Client: The target is peptide methionine sulfoxide reductase MsrA.

Target sequence: MSPASRTNTPGAGERPPGQHDASPHGPRRSRTVVLAAGCFWCLDSLARRLAGVTAVRSVYTGGTGPAEYIAVCNGTTGHAEAVEITYEPDTLPTEVLLDVFFSCHDPTSLNRQGYDVGTQYRSAMFYADRTEREEFAEAVARVQAAYDRPIVTTLEPLGRVFEAEPEHQGFHLRRPDVGYCRVIIDPKVSALRQRYAPWLRDGALV

Starting binder: GLSDEFMEKIREILSKYGNLRNVINFLVDEASTEELESFLAKMKNEKKKVAKQLGVDEDKVDRIKAITEQILGLRQ

Predicted starting complex, target first:
Amino acid sequence: MSPASRTNTPGAGERPPGQHDASPHGPRRSRTVVLAAGCFWCLDSLARRLAGVTAVRSVYTGGTGPAEYIAVCNGTTGHAEAVEITYEPDTLPTEVLLDVFFSCHDPTSLNRQGYDVGTQYRSAMFYADRTEREEFAEAVARVQAAYDRPIVTTLEPLGRVFEAEPEHQGFHLRRPDVGYCRVIIDPKVSALRQRYAPWLRDGALV
Amino acid sequence: GLSDEFMEKIREILSKYGNLRNVINFLVDEASTEELESFLAKMKNEKKKVAKQLGVDEDKVDRIKAITEQILGLRQ
């Protein structure tokens, strides 16, 4: 049988939220979520390493201003740097993906992540509908016990999603030697490997 | 210590980008250990002067200082 999932996710623009194909005899179910955890190079890299993830896009969303890198990094657009993750829930349970999301950043850090300060680096989960909002809220409630401070991750309605410039897609994979990747991202990859070994893909990264 | 070229490069990066990503890349990839040690000392001892020279507030100087300390620690 030919590989079932050679279809790439469409480019920029609004996408349907994650969908469930719960047929025991049908094709593999696919779902898409949009999550923000500071610099999108970080979560982009981590997501590509998880078994069941079939596509990853670094995106801008949640704002009204220009959806391009210079404007967003200056903090004037309302957009977050975010990552659109397409995956197979039967291979990678949504609960595990969301646990990875929380584990890879400080969700108690308001409008900053590490050295990155500004609303564009906020912790956020962009829900497509009420069911997804409830699922995200349950994930926040579940992980709160691990933190001494309140989780400040925002639950925001998913609007238009704008694909970030090509140089940001898979940045860590293409430029692993640059300083930010070595100092900021590599430690997160090491932690992912230690904590989530059963969930890591064996083959080429997406 | 530090050359005018070193300080001007950092100022130029900071004037273009609203985050520290490219400053971190420059410090890790292009700065010698001696330059980092001199830069750290200047930020510790002359923070207001560095902030003025780089065109940023003192909070951003504190953040650049912290990442410079981290980079030096990794080189040891």

Consultant: Every structure and binding effect here is a computer prediction rather than a measurement.

Client: Binder Q70, in helix 5, hydrogen-bonds to target Y115 and rests against target V183. Does Q70H help or hurt?

Consultant: It is predicted to help, and becomes the reference. Histidine keeps both interactions, so the contacts don't explain the gain.

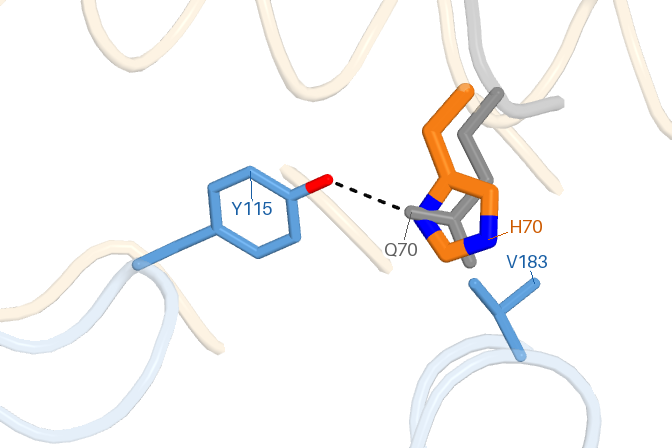
Q70H, with the old side chain gray, the new one orange, and target Y115 and V183 blue. Here and below, any dashes link polar atoms that lie close in one sampled model; some don't hold up in repeat predictions, and the text doesn't count them.

Client: In binder helix 2, L20 grazes target Y115 and D116, and I24 touches target Y180. Binder R21 lies against target C39, W41 and Y180, hydrogen-bonds to Y69 and salt-bridges to E81. Is the L20E, R21V, I24M variant a weaker or stronger partner?

Consultant: Much weaker, the prediction suggests, with no reliable binding pose. Losing arginine's network could contribute, but these mutations can't be judged separately here.

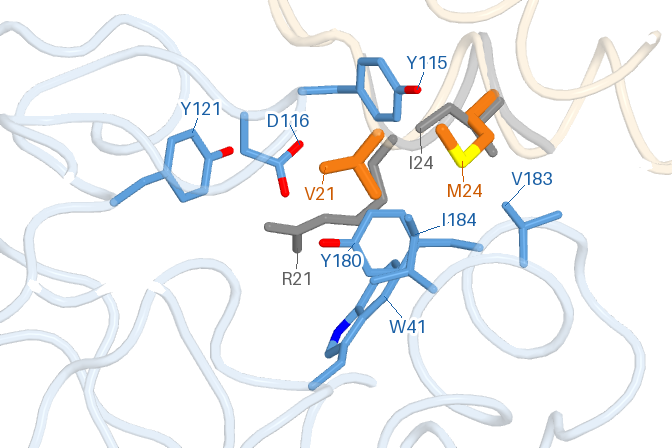
R21V and I24M with target W41, Y115 and Y180.

Client: Does R21F alone, replacing that same arginine, leave binding unchanged?

Consultant: No, predicted binding goes down. Phenylalanine keeps target C39, W41 and Y180 and adds D116 and Y121, but that packing apparently cannot replace the bonds to Y69 and E81.

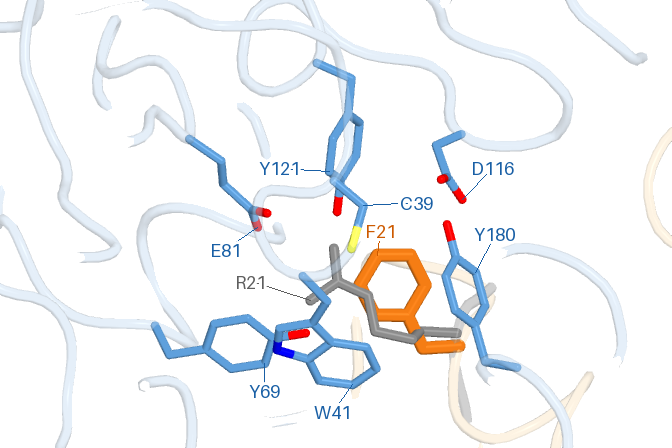
R21F with target W41, Y69, E81 and Y180.

Client: Does I24M alone, at the contact with target Y180, help or hurt?

Consultant: Neither, as modelled. Methionine also reaches target Y115, V183 and I184, and binder R21 gains a hydrogen bond to target Y121. Losses may offset this: binder V28 leaves target V183, and binder D29 loses its salt bridge to target R182.

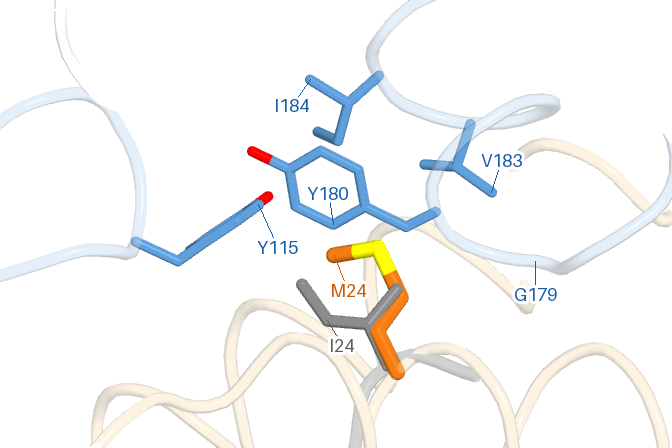
I24M with target Y115, Y180, V183 and I184.

Client: Besides that salt bridge, D29 in helix 2 hydrogen-bonds to the target's G179 backbone. Is the D29L variant weaker or stronger?

Consultant: Far weaker, by prediction. Leucine touches target V178 but makes neither polar interaction, suggesting that the carboxylate matters.

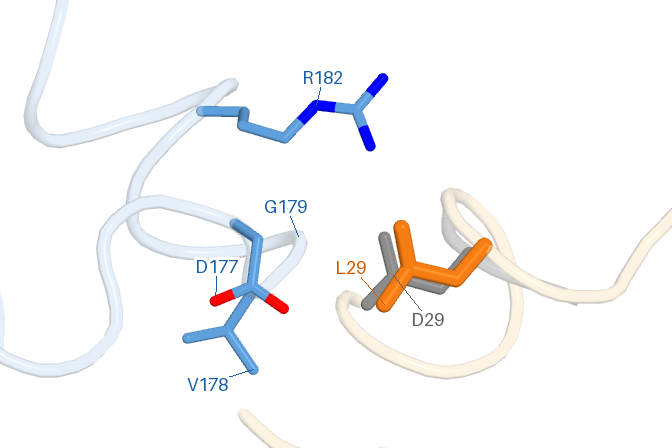
D29L with target V178, G179 and R182.

Client: Binder R63, in helix 5, hydrogen-bonds to the target's Y115 backbone and leans on V117. Does R63K leave binding unchanged?

Consultant: No, computed binding drops sharply. Lysine keeps target V117 but loses the backbone bond and sits near target R112, which probably repels it. Binder L20 gains packing against target Y115, but binder N19 and H70 each lose a hydrogen bond, and binder L74 leaves target V183.

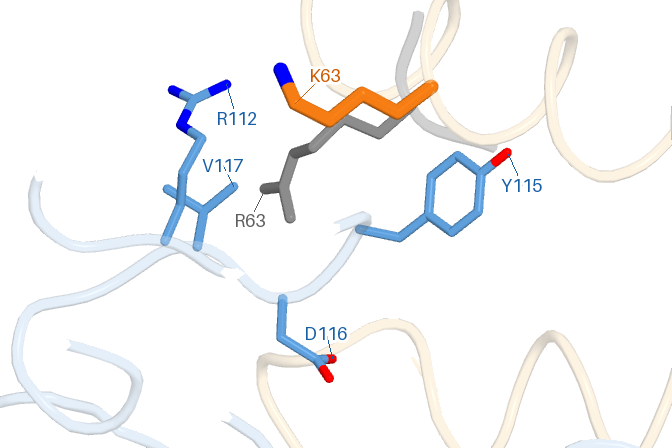
R63K with target R112, Y115 and V117.

Client: Binder loop residue N19 hydrogen-bonds to target Y69 and Y121 and nestles against the latter. Does N19V help or hurt?

Consultant: It hurts badly in the prediction. Valine touches target C73 and Y121, but its side chain cannot hydrogen-bond to the tyrosines, which is the likely cost.

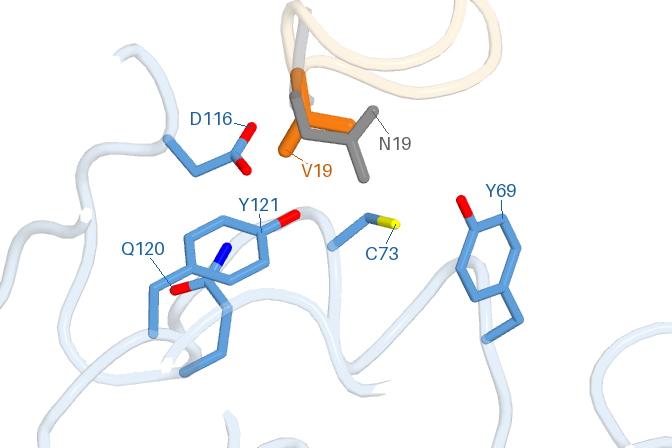
N19V with target Y69, C73 and Y121.

Client: Back at binder R63, with its contacts to target Y115 and V117, is the R63I variant weaker or stronger?

Consultant: Apparently neither, as computed, so arginine stays. Isoleucine packs against both residues, and binder H70 also settles against target Y115. Nonpolar contact may compensate for the lost backbone bond.

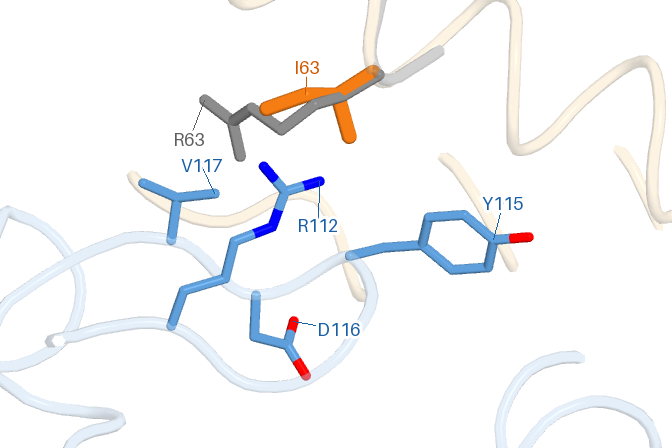
R63I with target R112, Y115 and V117.

Client: Does R63Q, replacing the same arginine, leave binding unchanged?

Consultant: No, predicted binding falls steeply. Glutamine retains only target V117. Since it is neutral, repulsion cannot explain every loss here. The common thread seems to be target Y115, which arginine and isoleucine engage and lysine and glutamine miss.

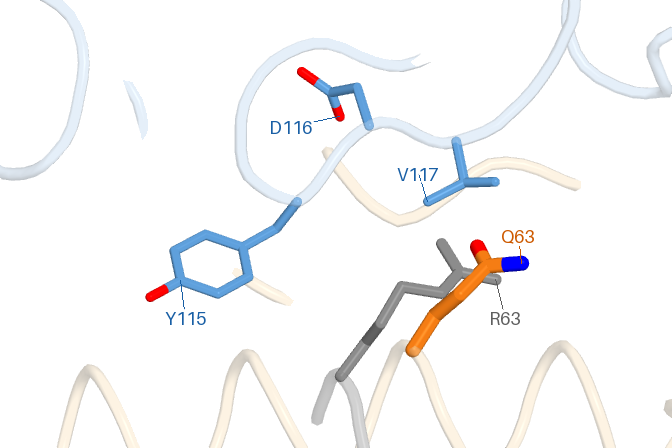
R63Q with target Y115, D116 and V117.

Client: Binder L20 only brushes target Y115 and D116. Does L20K help or hurt?

Consultant: It is expected to hurt greatly. Lysine just skims target Y115. Despite some gains elsewhere, binder R63 and H70 lose their hydrogen bonds to that tyrosine, and binder N19 loses its bond to target Y69. A charge here may unsettle the surrounding interface.

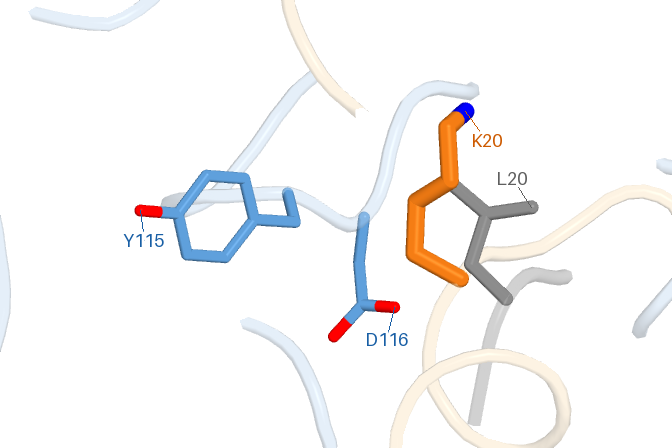
L20K with target Y115 and D116.

Client: Binder I67, in helix 5, sits against target Y115. Is the I67K variant weaker or stronger?

Consultant: Much weaker, according to the prediction, which cannot place the binder with confidence. Charged lysine probably suits this spot beside the aromatic ring poorly.

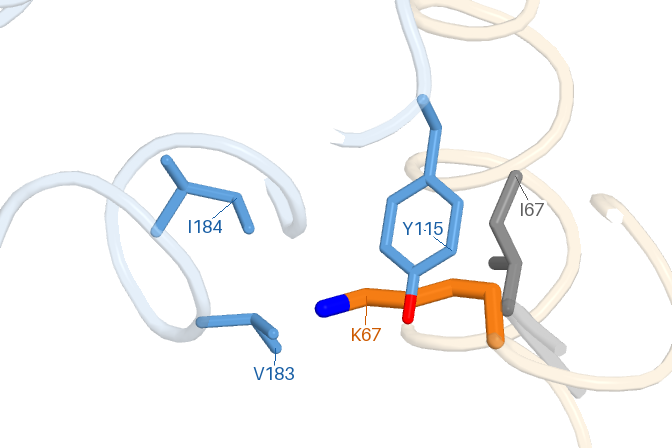
I67K with target Y115, V183 and I184.

Client: Binder S15, in helix 1, has no lasting contact with the target. Does S15K leave binding unchanged?

Consultant: No, modelled binding goes down. Lysine makes no lasting contact either, so the interface offers no explanation.

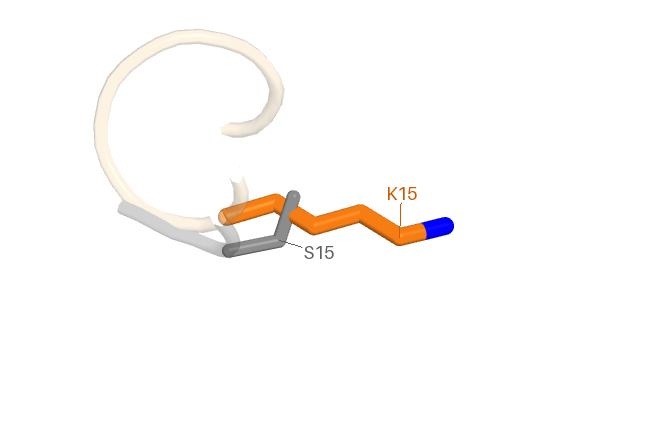
S15K, with no target residue near enough to draw.

Client: Binder D59, in helix 5, also lacks a consistent target contact. Does D59P help or hurt?

Consultant: Neither, by prediction, so aspartate stays. Proline likewise makes no consistent contact, which may be why it is tolerated.

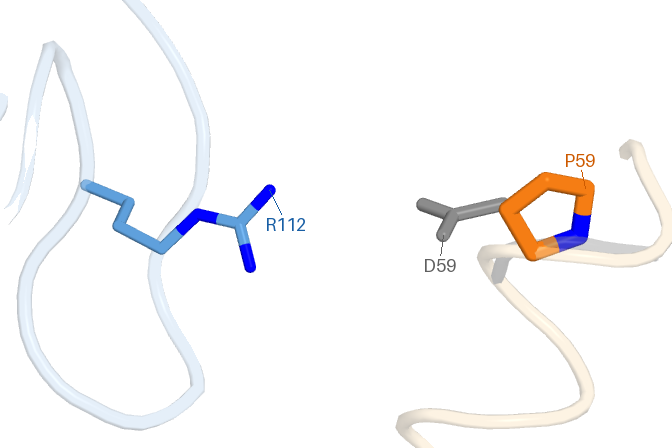
D59P with target R112.

Client: Binder N25, in helix 2, hydrogen-bonds to the target's Y180 backbone. Is the N25S variant weaker or stronger?

Consultant: Stronger, the prediction suggests, and the reference now carries Q70H and N25S. Serine makes the same bond. Its smaller size may fit better, though the contacts show no difference.

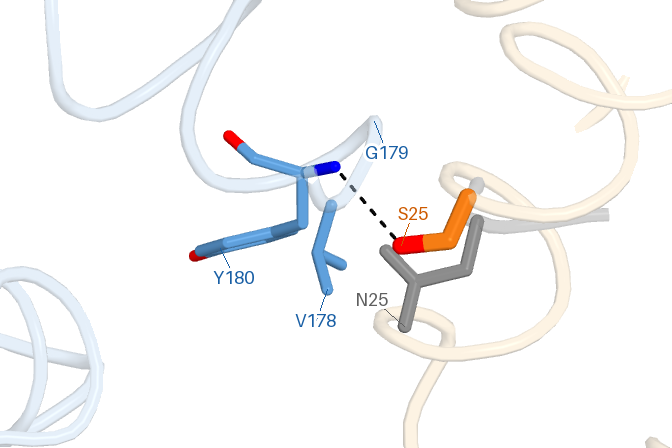
N25S with target V178, G179 and Y180.

Client: In this reference, binder I24 touches target Y115 and Y180. Does I24M leave binding unchanged here?

Consultant: Yes, essentially unchanged as computed, and isoleucine stays. Methionine adds target V183 and I184, but binder R63 now lies near the like-charged target R112, perhaps cancelling any benefit.

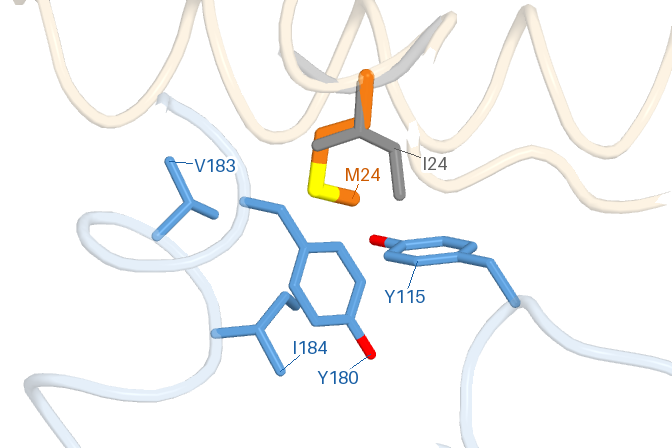
I24M with target Y115, Y180, V183 and I184.

Client: Binder S25 bonds to the target's Y180 backbone, while binder N22 in helix 2 and K52 in helix 4 make no regular target contact. Do N22Y, S25T and K52E together help or hurt?

Consultant: They are predicted to help, and all three join the reference. Binder Y22 lies against target W41 and Y69. Binder T25 keeps the backbone bond and adds target V178, while binder E52 stays out of the interface. Binder L20 also gains a backbone hydrogen bond to target D116. Extra packing with the polar bonds preserved is a plausible reason, but no single mutation can take the credit.

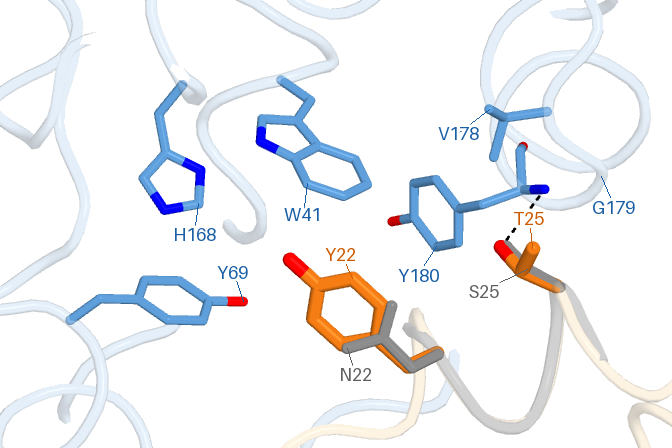
S25T and N22Y with target W41, Y69, V178 and Y180.

Client: Binder N19 bonds to target Y69 and Y121, binder L20 engages target Y115 and D116, and binder D29 holds target G179 and R182. Is the N19Y, L20K, D29W variant weaker or stronger?

Consultant: Far weaker in the prediction, and no dependable pose emerges. Bulky rings replace two compact polar groups, probably disrupting their bonds, though L20K, damaging alone in an earlier reference, might be enough.

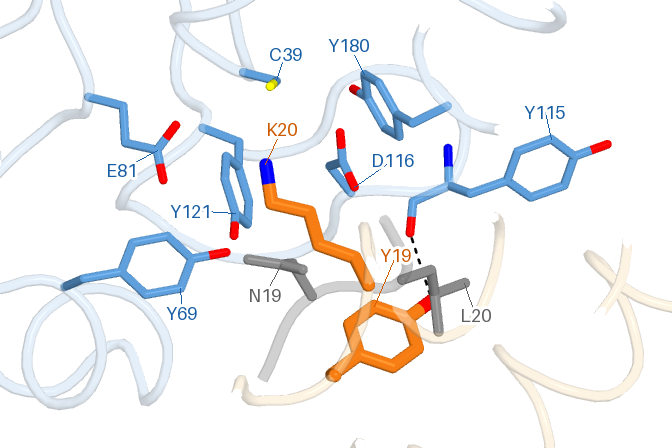
N19Y and L20K with target Y69, Y115, D116 and Y121.

Client: Binder I67 still rests on target Y115. Does I67E leave binding unchanged?

Consultant: No, predicted binding goes down a long way. Glutamate still touches target Y115, and binder R63 gains packing there, but binder H70 loses its hydrogen bond to it and binder R21 loses packing against target Y69. With both charges faring poorly, this position seems to need a nonpolar side chain.

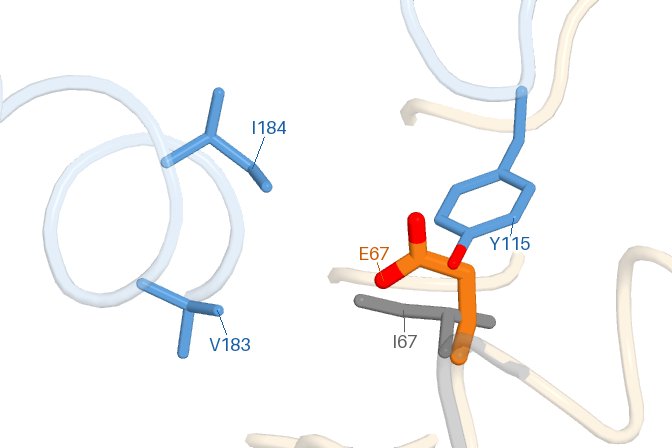
I67E with target Y115, V183 and I184.

Client: Which design comes out best overall?

Consultant: The one carrying N22Y, N25T, K52E and Q70H. It is predicted to bind far better than the starting binder, and its interface is modelled with confidence.

Its sequence: GLSDEFMEKIREILSKYGNLRYVITFLVDEASTEELESFLAKMKNEKKKVAEQLGVDEDKVDRIKAITEHILGLRQ

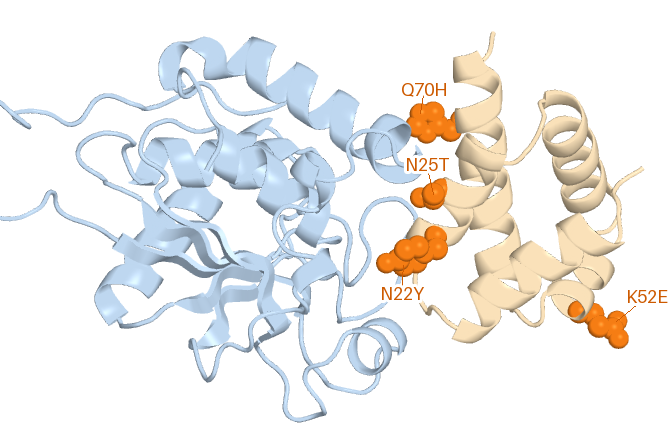
The whole final complex, with the target pale blue, the binder pale orange and side chains that differ from the start as orange spheres.

Client: So what does this target want from a binder?

Consultant: The predictions favor specific polar anchors surrounded by packing. In the binder's loop and helix 2, the anchors are N19 for target Y69 and Y121, R21 for target E81 and the nearby aromatic rings, and D29 for target G179 and R182. Binder position 25 favors a small hydroxyl side chain that bonds to the target's Y180 backbone. Binder Y22 fits against target W41 and Y69, though its support comes only from a combined variant.

Around target Y115, the predictions favor nonpolar binder residues at 20 and 67, histidine at 70, and a residue at 63 that reaches the tyrosine, as arginine and isoleucine do. Binder position 24 accepts isoleucine or methionine, with no expected gain from the added contacts.

They argue against charges at binder position 67, lysine at 15 or 20, lysine or glutamine at 63, and trading the polar anchors at 19, 21 and 29 for hydrophobic contact.